Interviewer: The target is a plant oxidoreductase FAD/NAD(P)-binding domain-containing protein: MKKHIGMIAGGTGITPMLQIIEAILKNPDDSTQVSLIYANVSPDDILLKQKLDVLAASHPNLKIFYTVDNPSKNWMGGTGYISKDMVVKGLPGPSDDSLILVCGPPGMMKHISGDKAKDRSQGELTGLLKELGFTEEMVYKF

The starting antibody Fv is: VH: EVQLVESGGGLVQPGGSLRLSCAASEFINFKNNFSWVRQAPGKGLEWVSVILLLDITYYADSVKGRFTISRDNSKNTLYLQMNSLRAEDTGVYYCARANDMLLVYWGQGTLVTVSS VL: DIQMTQSPSSLSASVGDRVTITCQASQDNDLPVNWYQQKPGKAPKLLIFDNDNLYTGVPSRFSASGSGTDFTFTISSLQPEDIATYYCHQDEMDQQTFGQGTRLEIK

Predicted structure:
Amino acid sequence: MKKHIGMIAGGTGITPMLQIIEAILKNPDDSTQVSLIYANVSPDDILLKQKLDVLAASHPNLKIFYTVDNPSKNWMGGTGYISKDMVVKGLPGPSDDSLILVCGPPGMMKHISGDKAKDRSQGELTGLLKELGFTEEMVYKF
Amino acid sequence: EVQLVESGGGLVQPGGSLRLSCAASEFINFKNNFSWVRQAPGKGLEWVSVILLLDITYYADSVKGRFTISRDNSKNTLYLQMNSLRAEDTGVYYCARANDMLLVYWGQGTLVTVSS
Amino acid sequence: DIQMTQSPSSLSASVGDRVTITCQASQDNDLPVNWYQQKPGKAPKLLIFDNDNLYTGVPSRFSASGSGTDFTFTISSLQPEDIATYYCHQDEMDQQTFGQGTRLEIK
């Protein structure tokens, strides 16, 4: 049983994350805490932002942090690549009670967790999550 | 190598129930994805159900409300509880473990016959 | 709901023949197609994933291609052990769809 789910999504990698968020939130007895970091090139590229903001506003167990490479004038989220600082502040730390889900473009996957193996098995954990002390048992790559 | 062995099939009357088991040779946990796929005699493959990471489940429309997929990670076992069985549920039931969503590892199947 | 329609439903060919099977999705949902082989009395076996990638250990005489709604599976030189039923397949988290199958026999 996981008490905390951390999610790192880039671009269209939000799709599996939203399916899981909705599965958790539709059950009112499920108190699983969900934290999402969602990276995009610009604010205009953020898929499903209005829906995600509504879900976060209506469910205290869902927190969302957006970061973009190219912010607009009025952008109030993070800027740049997902950093160690963003992960430490925005997601649960390494624990047997937590799981980090990762889905995004190849560059993000290499930076955050390493790629899946050629046979689509999970592959070796590398990258930022490994450096922060997560183990392979604590990470799932889409 | 992952090996999967189904059991629990048999003859049952319409309206009856059966529970299928799928024993895995390797440790399974909440992030392993498994499906049940069935095949009526002389027919093609039909997906039945999936259990995903975090025990999130989905079902084919033909079995929703009647079948329940589950697993016991401490026993390395996947289950399919089948209730309100109908003649059209007759077939060989395979369990399969996915790499991602690709059904890579398959068991040998167990036969379920629903007949008077 | 996606339907996958294979053609032909059955065929006979001689050893050494080139065999082609097609698969048509009822709509373009931007999902790749996978191909499975099922020999008589056996469980299915993954041959090709993501349109055109051979799974580990699969002979190079098997290939596939396609995009959108139209997908093709080919055996370049049919061997006796290729007697099987072949299925195309698309996978999503909440739905998996198989074609109806193509039964391949040797003349």

Where do they meet?

Designer: At a hydrophobic target patch including Ile20, Leu101, Tyr140 and Phe142, beside a charged loop carrying Lys116 and Arg120. All structures and binding changes here are computed predictions, not measurements. Antibody residues are marked heavy or light and numbered sequentially along each chain; unmarked residues are the target's. Each step builds on the best design so far, the reference.

Interviewer: Is binding lower or higher after heavy Asn99Asp, heavy Asp100Gln and light Met93Tyr?

Designer: Heavy Asn99 hydrogen-bonds to Asp119's backbone, heavy Asp100 salt-bridges Lys116 and Arg120, and light Met93 lies against Pro16, Gln19, Ile20 and Phe142. Predicted binding is far lower, with no reliable placement. Disturbing these contacts together probably costs too much.

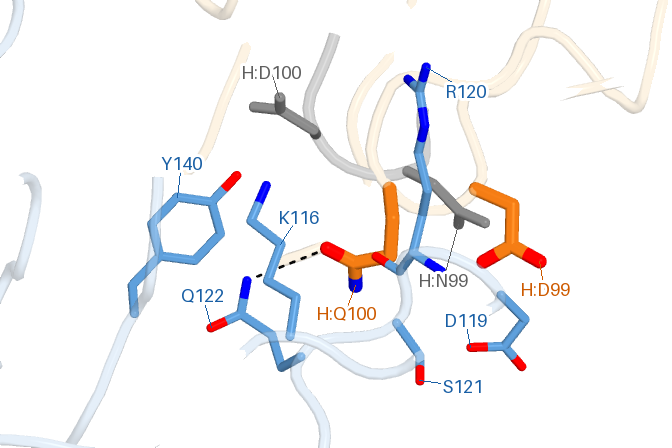
Heavy Asp100Gln and Asn99Asp near target Lys116, Asp119 and Arg120, with old side chains gray, new ones orange and target residues blue. In every panel, a dashed line is a polar contact in that particular model; a bond that most other predictions lack is treated as absent in the text.

Interviewer: Is binding worse or better with heavy Ile56Met, Asn99Tyr and Asp100Trp, plus light Phe49Tyr?

Designer: Heavy Ile56 touches Ile20 and Ala23; heavy Asn99 and Asp100 hold the loop, which light Phe49 grazes. Predicted binding is about unchanged, so the reference stays. The tryptophan reaches Ile20 and Phe142, perhaps offsetting lost salt bridges.

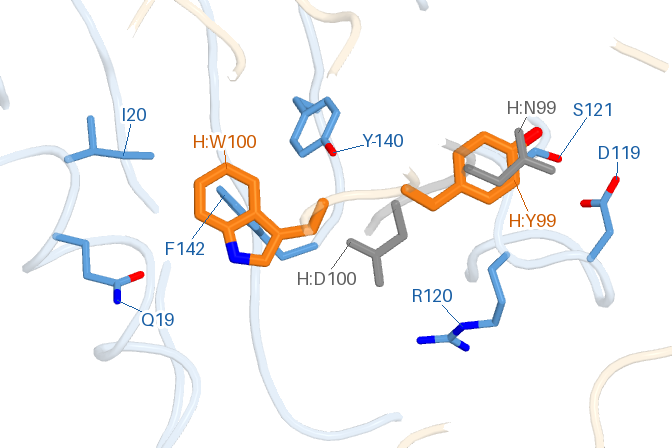
Heavy Asp100Trp and Asn99Tyr near target Ile20, Arg120 and Phe142.

Interviewer: What would you anticipate from heavy Phe30Glu, Asn33Asp and Asp100Glu?

Designer: Heavy Phe30 rests on Lys2 and Leu99, heavy Asn33 hydrogen-bonds to Tyr140, and heavy Asp100 has its salt bridges. A decline is predicted. Heavy Glu100 still pairs with Lys116, but the other new acids hardly engage, suggesting that charge suits their surroundings poorly.

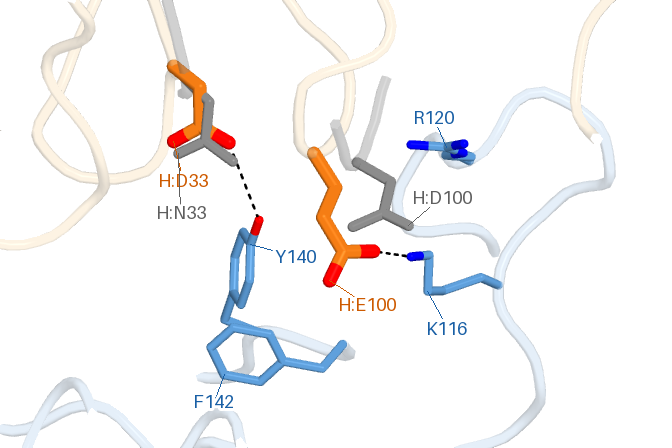
Heavy Asp100Glu and Asn33Asp near target Lys116, Arg120 and Tyr140.

Interviewer: Should heavy Asn33Phe, giving up that Tyr140 hydrogen bond, enhance or reduce affinity?

Designer: It is expected to enhance it, and becomes the reference. The ring sits against Tyr140, which apparently favors an aromatic neighbor over a small polar one.

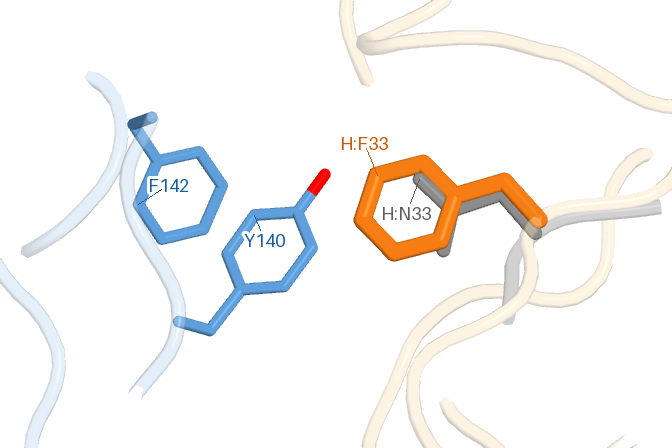
Heavy Asn33Phe near target Tyr140 and Phe142.

Interviewer: Is binding lower or higher after heavy Phe30His, Phe34Leu, Leu52Ile and Asp100Leu?

Designer: Heavy Phe30 touches Lys2 and Leu99, heavy Asp100 holds Lys116 and Arg120, and the others lack steady contact. Predicted binding is higher, and all four carry forward. Heavy His30 keeps its neighbors and adds a hydrogen bond to Glu137's backbone, while heavy Leu100 fits against Arg120, Tyr140 and Phe142. Either may help, but neither is isolated.

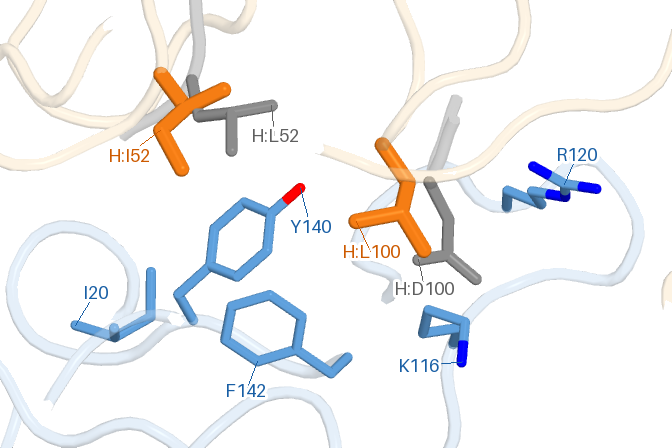
Heavy Asp100Leu and Leu52Ile near target Ile20, Arg120, Tyr140 and Phe142.

Interviewer: Is binding worse or better with heavy Asn29Ser?

Designer: The asparagine has no lasting target contact. Predicted binding is essentially the same, probably because serine has none either. The reference stays.

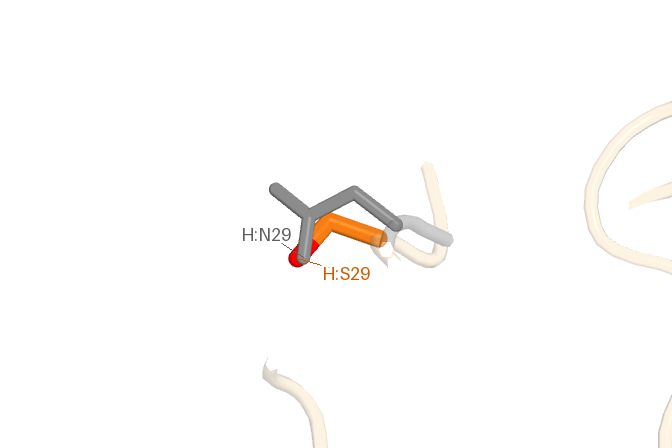
Heavy Asn29Ser, with no target residue close enough to draw.

Interviewer: What would you anticipate from light Phe49Lys?

Designer: This framework ring now leans on Lys118 and Asp119. A large decline is predicted. Lysine loses those contacts, and its positive charge may be unwelcome beside Lys118 and Arg120.

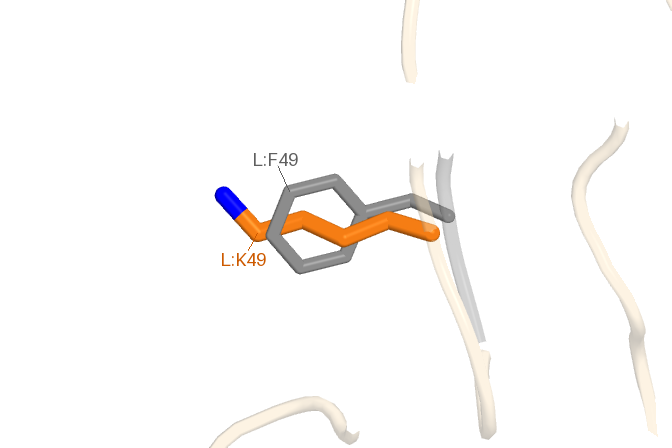
Light Phe49Lys, with the old binder laid onto the new pose and no target residue close enough to draw.

Interviewer: Should heavy Leu53His enhance or reduce affinity?

Designer: The leucine nestles among Leu101, Tyr140 and Phe142. A sharp reduction is expected, with no dependable pose. A polar ring probably fits this hydrophobic spot badly.

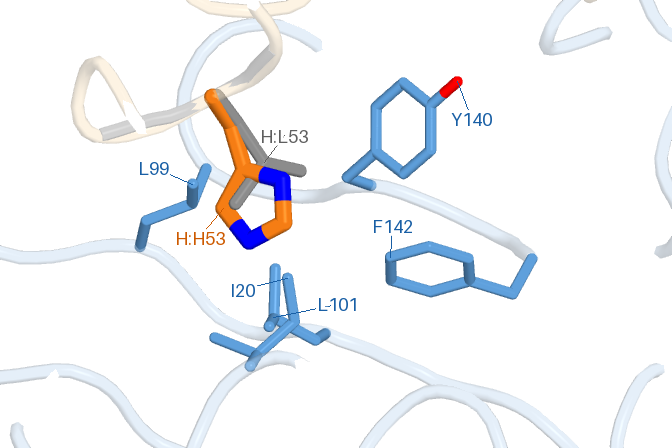
Heavy Leu53His, laid onto the reference pose near target Leu101, Tyr140 and Phe142.

Interviewer: Is binding lower or higher after heavy Phe33Tyr, heavy Ile52Leu and light Asp91Ile?

Designer: Heavy Phe33 meets Tyr140, heavy Ile52 brushes Ile20, and light Asp91 salt-bridges Arg120. Predicted binding is far lower, and the placement is uncertain. The lost charge pair or the added hydroxyl could be responsible.

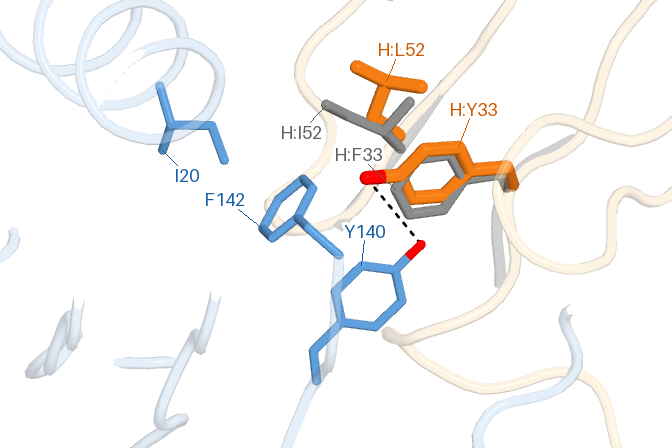
Heavy Phe33Tyr and Ile52Leu near target Ile20, Tyr140 and Phe142.

Interviewer: Is binding worse or better with heavy Leu53Phe, Leu54Arg and Leu102Arg, plus light Phe49Trp?

Designer: Heavy Leu53 sits in the patch, and heavy Leu54 touches Lys2, Ile5 and Ile24. Heavy Leu102 and light Phe49 rest on the loop. Predicted binding is far worse, without a convincing pose. Arginines near Lys2 and Arg120 may be repelled, and larger rings may crowd the site.

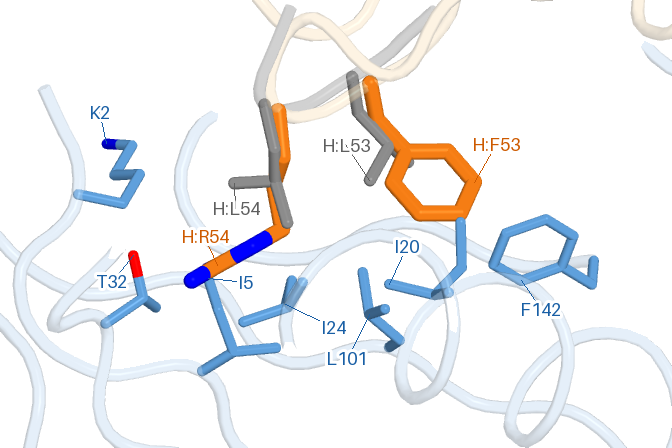
Heavy Leu54Arg and Leu53Phe, laid onto the reference pose near target Lys2, Ile5 and Leu101.

Interviewer: What would you anticipate from heavy Tyr58Gly and Leu100Glu with light Asn34Asp and Asp91Asn?

Designer: Heavy Tyr58 skims Gln19 and Ala23. The others all meet Arg120, light Asp91 through its salt bridge. A large decline is predicted. Heavy Glu100 pairs with Lys116 and Arg120 but leaves Tyr140, while light Asn91 and Phe49 let go of the loop. The new salt bridges apparently cannot cover those losses.

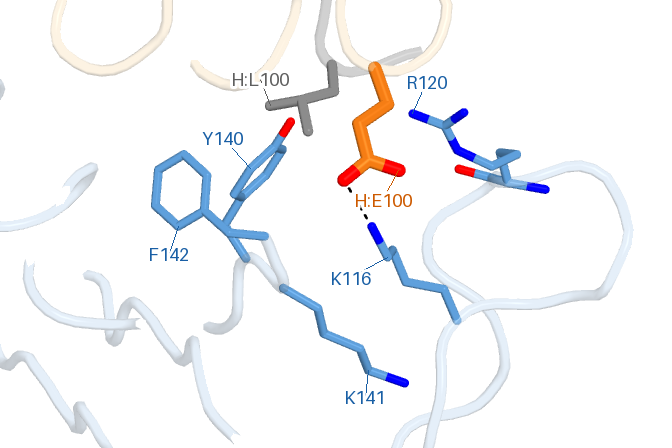
Heavy Leu100Glu near target Lys116, Arg120, Tyr140 and Phe142.

Interviewer: Should heavy His30Asn, Phe33Leu, Ile56Thr and Leu100Tyr enhance or reduce affinity?

Designer: Heavy His30 bonds to Glu137, heavy Ile56 covers Ile20 and Ala23, and the other two share Tyr140. A strong reduction is expected. No trustworthy pose emerges, so the contacts cannot single out a cause.

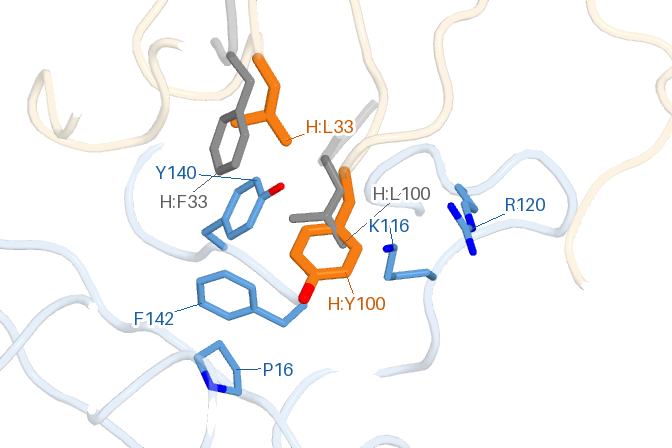
Heavy Leu100Tyr and Phe33Leu near target Arg120, Tyr140 and Phe142.

Interviewer: Is binding lower or higher after heavy Leu54Met and Tyr58Asp with light Asn34Arg and Met93Val?

Designer: Heavy Leu54 lies by Ile5 and light Met93 spans Pro16 to Phe142; the others make only glancing contact. Predicted binding is far lower. The antibody shifts, light Val93 meets Glu22 instead, and heavy Leu53 and Ile56 lose target Phe142 and Ile20, respectively. Valine may lack methionine's reach, though the other swaps could contribute.

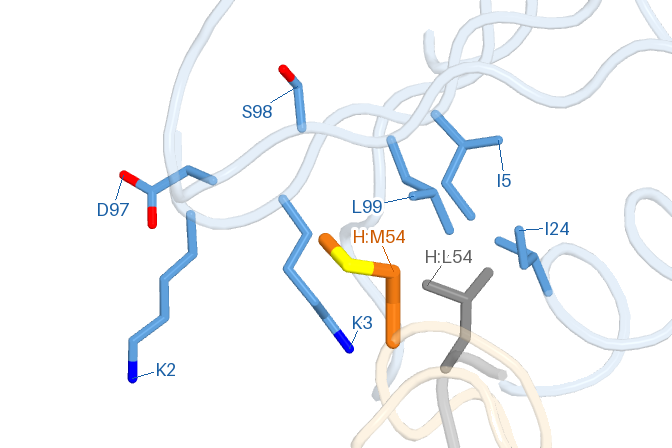
Heavy Leu54Met near target Lys3, Ile5, Ser98 and Leu99.

Interviewer: Is binding worse or better with heavy Met101Phe plus light Leu31Lys and Gln96His?

Designer: Heavy Met101 only grazes Arg120, and neither light residue has steady target contact. Predicted binding is better, making this the reference. Heavy Phe101 settles against Phe142, and heavy Leu100 gains Lys116. The aromatic contact is a plausible cause, although the light swaps, still without contacts, could act indirectly.

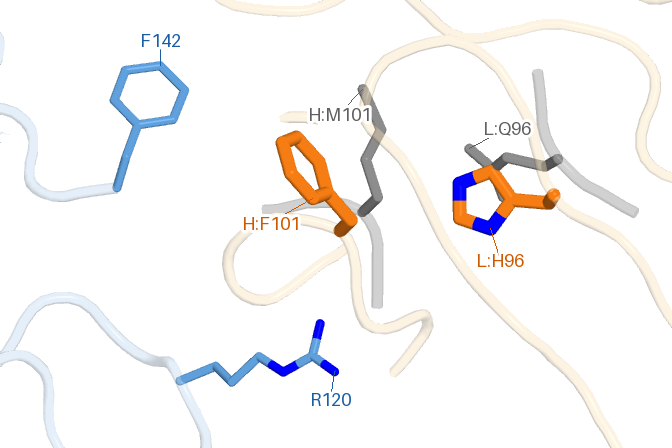
Heavy Met101Phe and light Gln96His, with target Arg120 and Phe142.

Interviewer: What would you anticipate from heavy Leu53Phe and Tyr58Phe with light Asp50Ser and Tyr55Asn?

Designer: Heavy Leu53 occupies the patch, light Asp50 salt-bridges Arg120, and both tyrosines just brush the target. A large decline is predicted. Heavy Phe53 reaches further, to Ile20 and Leu99, but heavy Ile56 loses Ile20, and light Ser50 offers Arg120 only a hydrogen bond. Crowding and the missing charge may both matter.

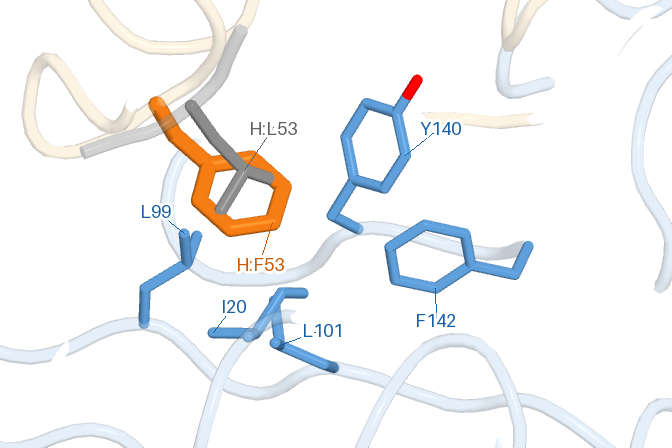
Heavy Leu53Phe near target Ile20, Leu99, Leu101, Tyr140 and Phe142.

Interviewer: Should heavy Asn29Ser, heavy Ile56Asn and light Phe49Met enhance or reduce affinity?

Designer: Heavy Asn29 now grazes Glu137, heavy Ile56 covers Ile20 and Ala23, and light Phe49 meets Lys118 and Asp119. A steep reduction is expected, with no reliable pose. The serine swap is neutral alone in an earlier reference, so suspicion falls on the other two.

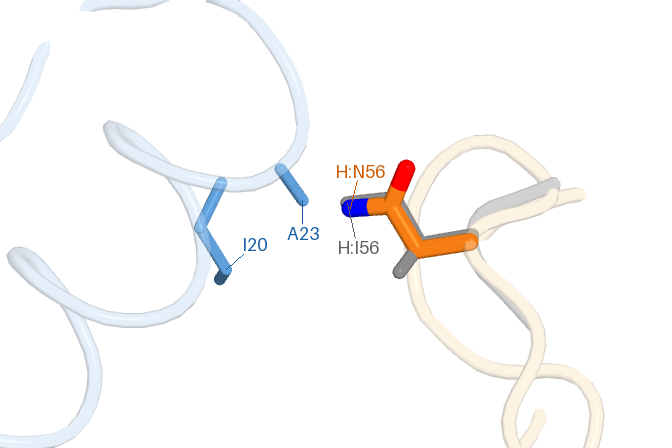
Heavy Ile56Asn, laid onto the reference pose near target Ile20 and Ala23.

Interviewer: Which design comes out best?

Designer: The one carrying heavy Phe30His, Asn33Phe, Phe34Leu, Leu52Ile, Asp100Leu and Met101Phe, with light Leu31Lys and Gln96His. Its interface is confidently modelled, and its predicted binding is far better than the start's: VH: EVQLVESGGGLVQPGGSLRLSCAASEFINHKNFLSWVRQAPGKGLEWVSVIILLDITYYADSVKGRFTISRDNSKNTLYLQMNSLRAEDTGVYYCARANLFLLVYWGQGTLVTVSS VL: DIQMTQSPSSLSASVGDRVTITCQASQDNDKPVNWYQQKPGKAPKLLIFDNDNLYTGVPSRFSASGSGTDFTFTISSLQPEDIATYYCHQDEMDQHTFGQGTRLEIK

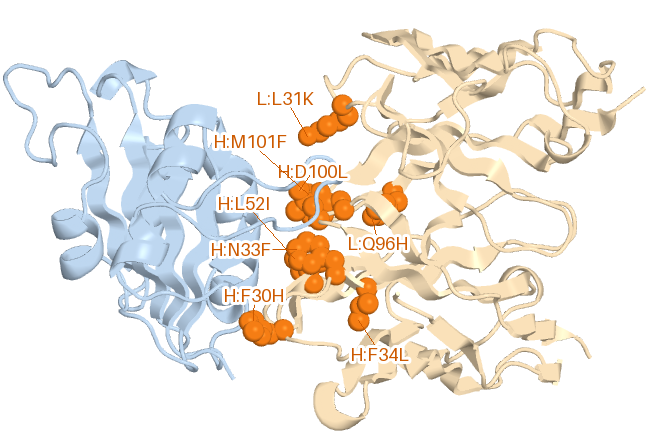
The final complex, with the target pale blue, the binder pale orange and side chains that differ from the start as orange spheres.

Interviewer: What does this target want from a binder?

Designer: The predictions favor hydrophobic cover over Tyr140 and Phe142, supplied by heavy Phe33, Leu53, Leu100 and Phe101. Heavy Leu54, heavy Ile56 and light Met93 extend it across Ile5 and Ile20. Around that core, heavy His30, Lys31 and Asn99 hydrogen-bond to the target's backbone, light Phe49 rests on the loop, and light Asp50 and Asp91 supply acids for target Arg120.

They disfavor histidine at heavy 53 and lysine at light 49. Less certainly, since these swaps come in groups, they also disfavor putting polar or charged side chains on the hydrophobic patch, enlarging heavy Leu53, replacing light Met93, or removing either of those light-chain acids.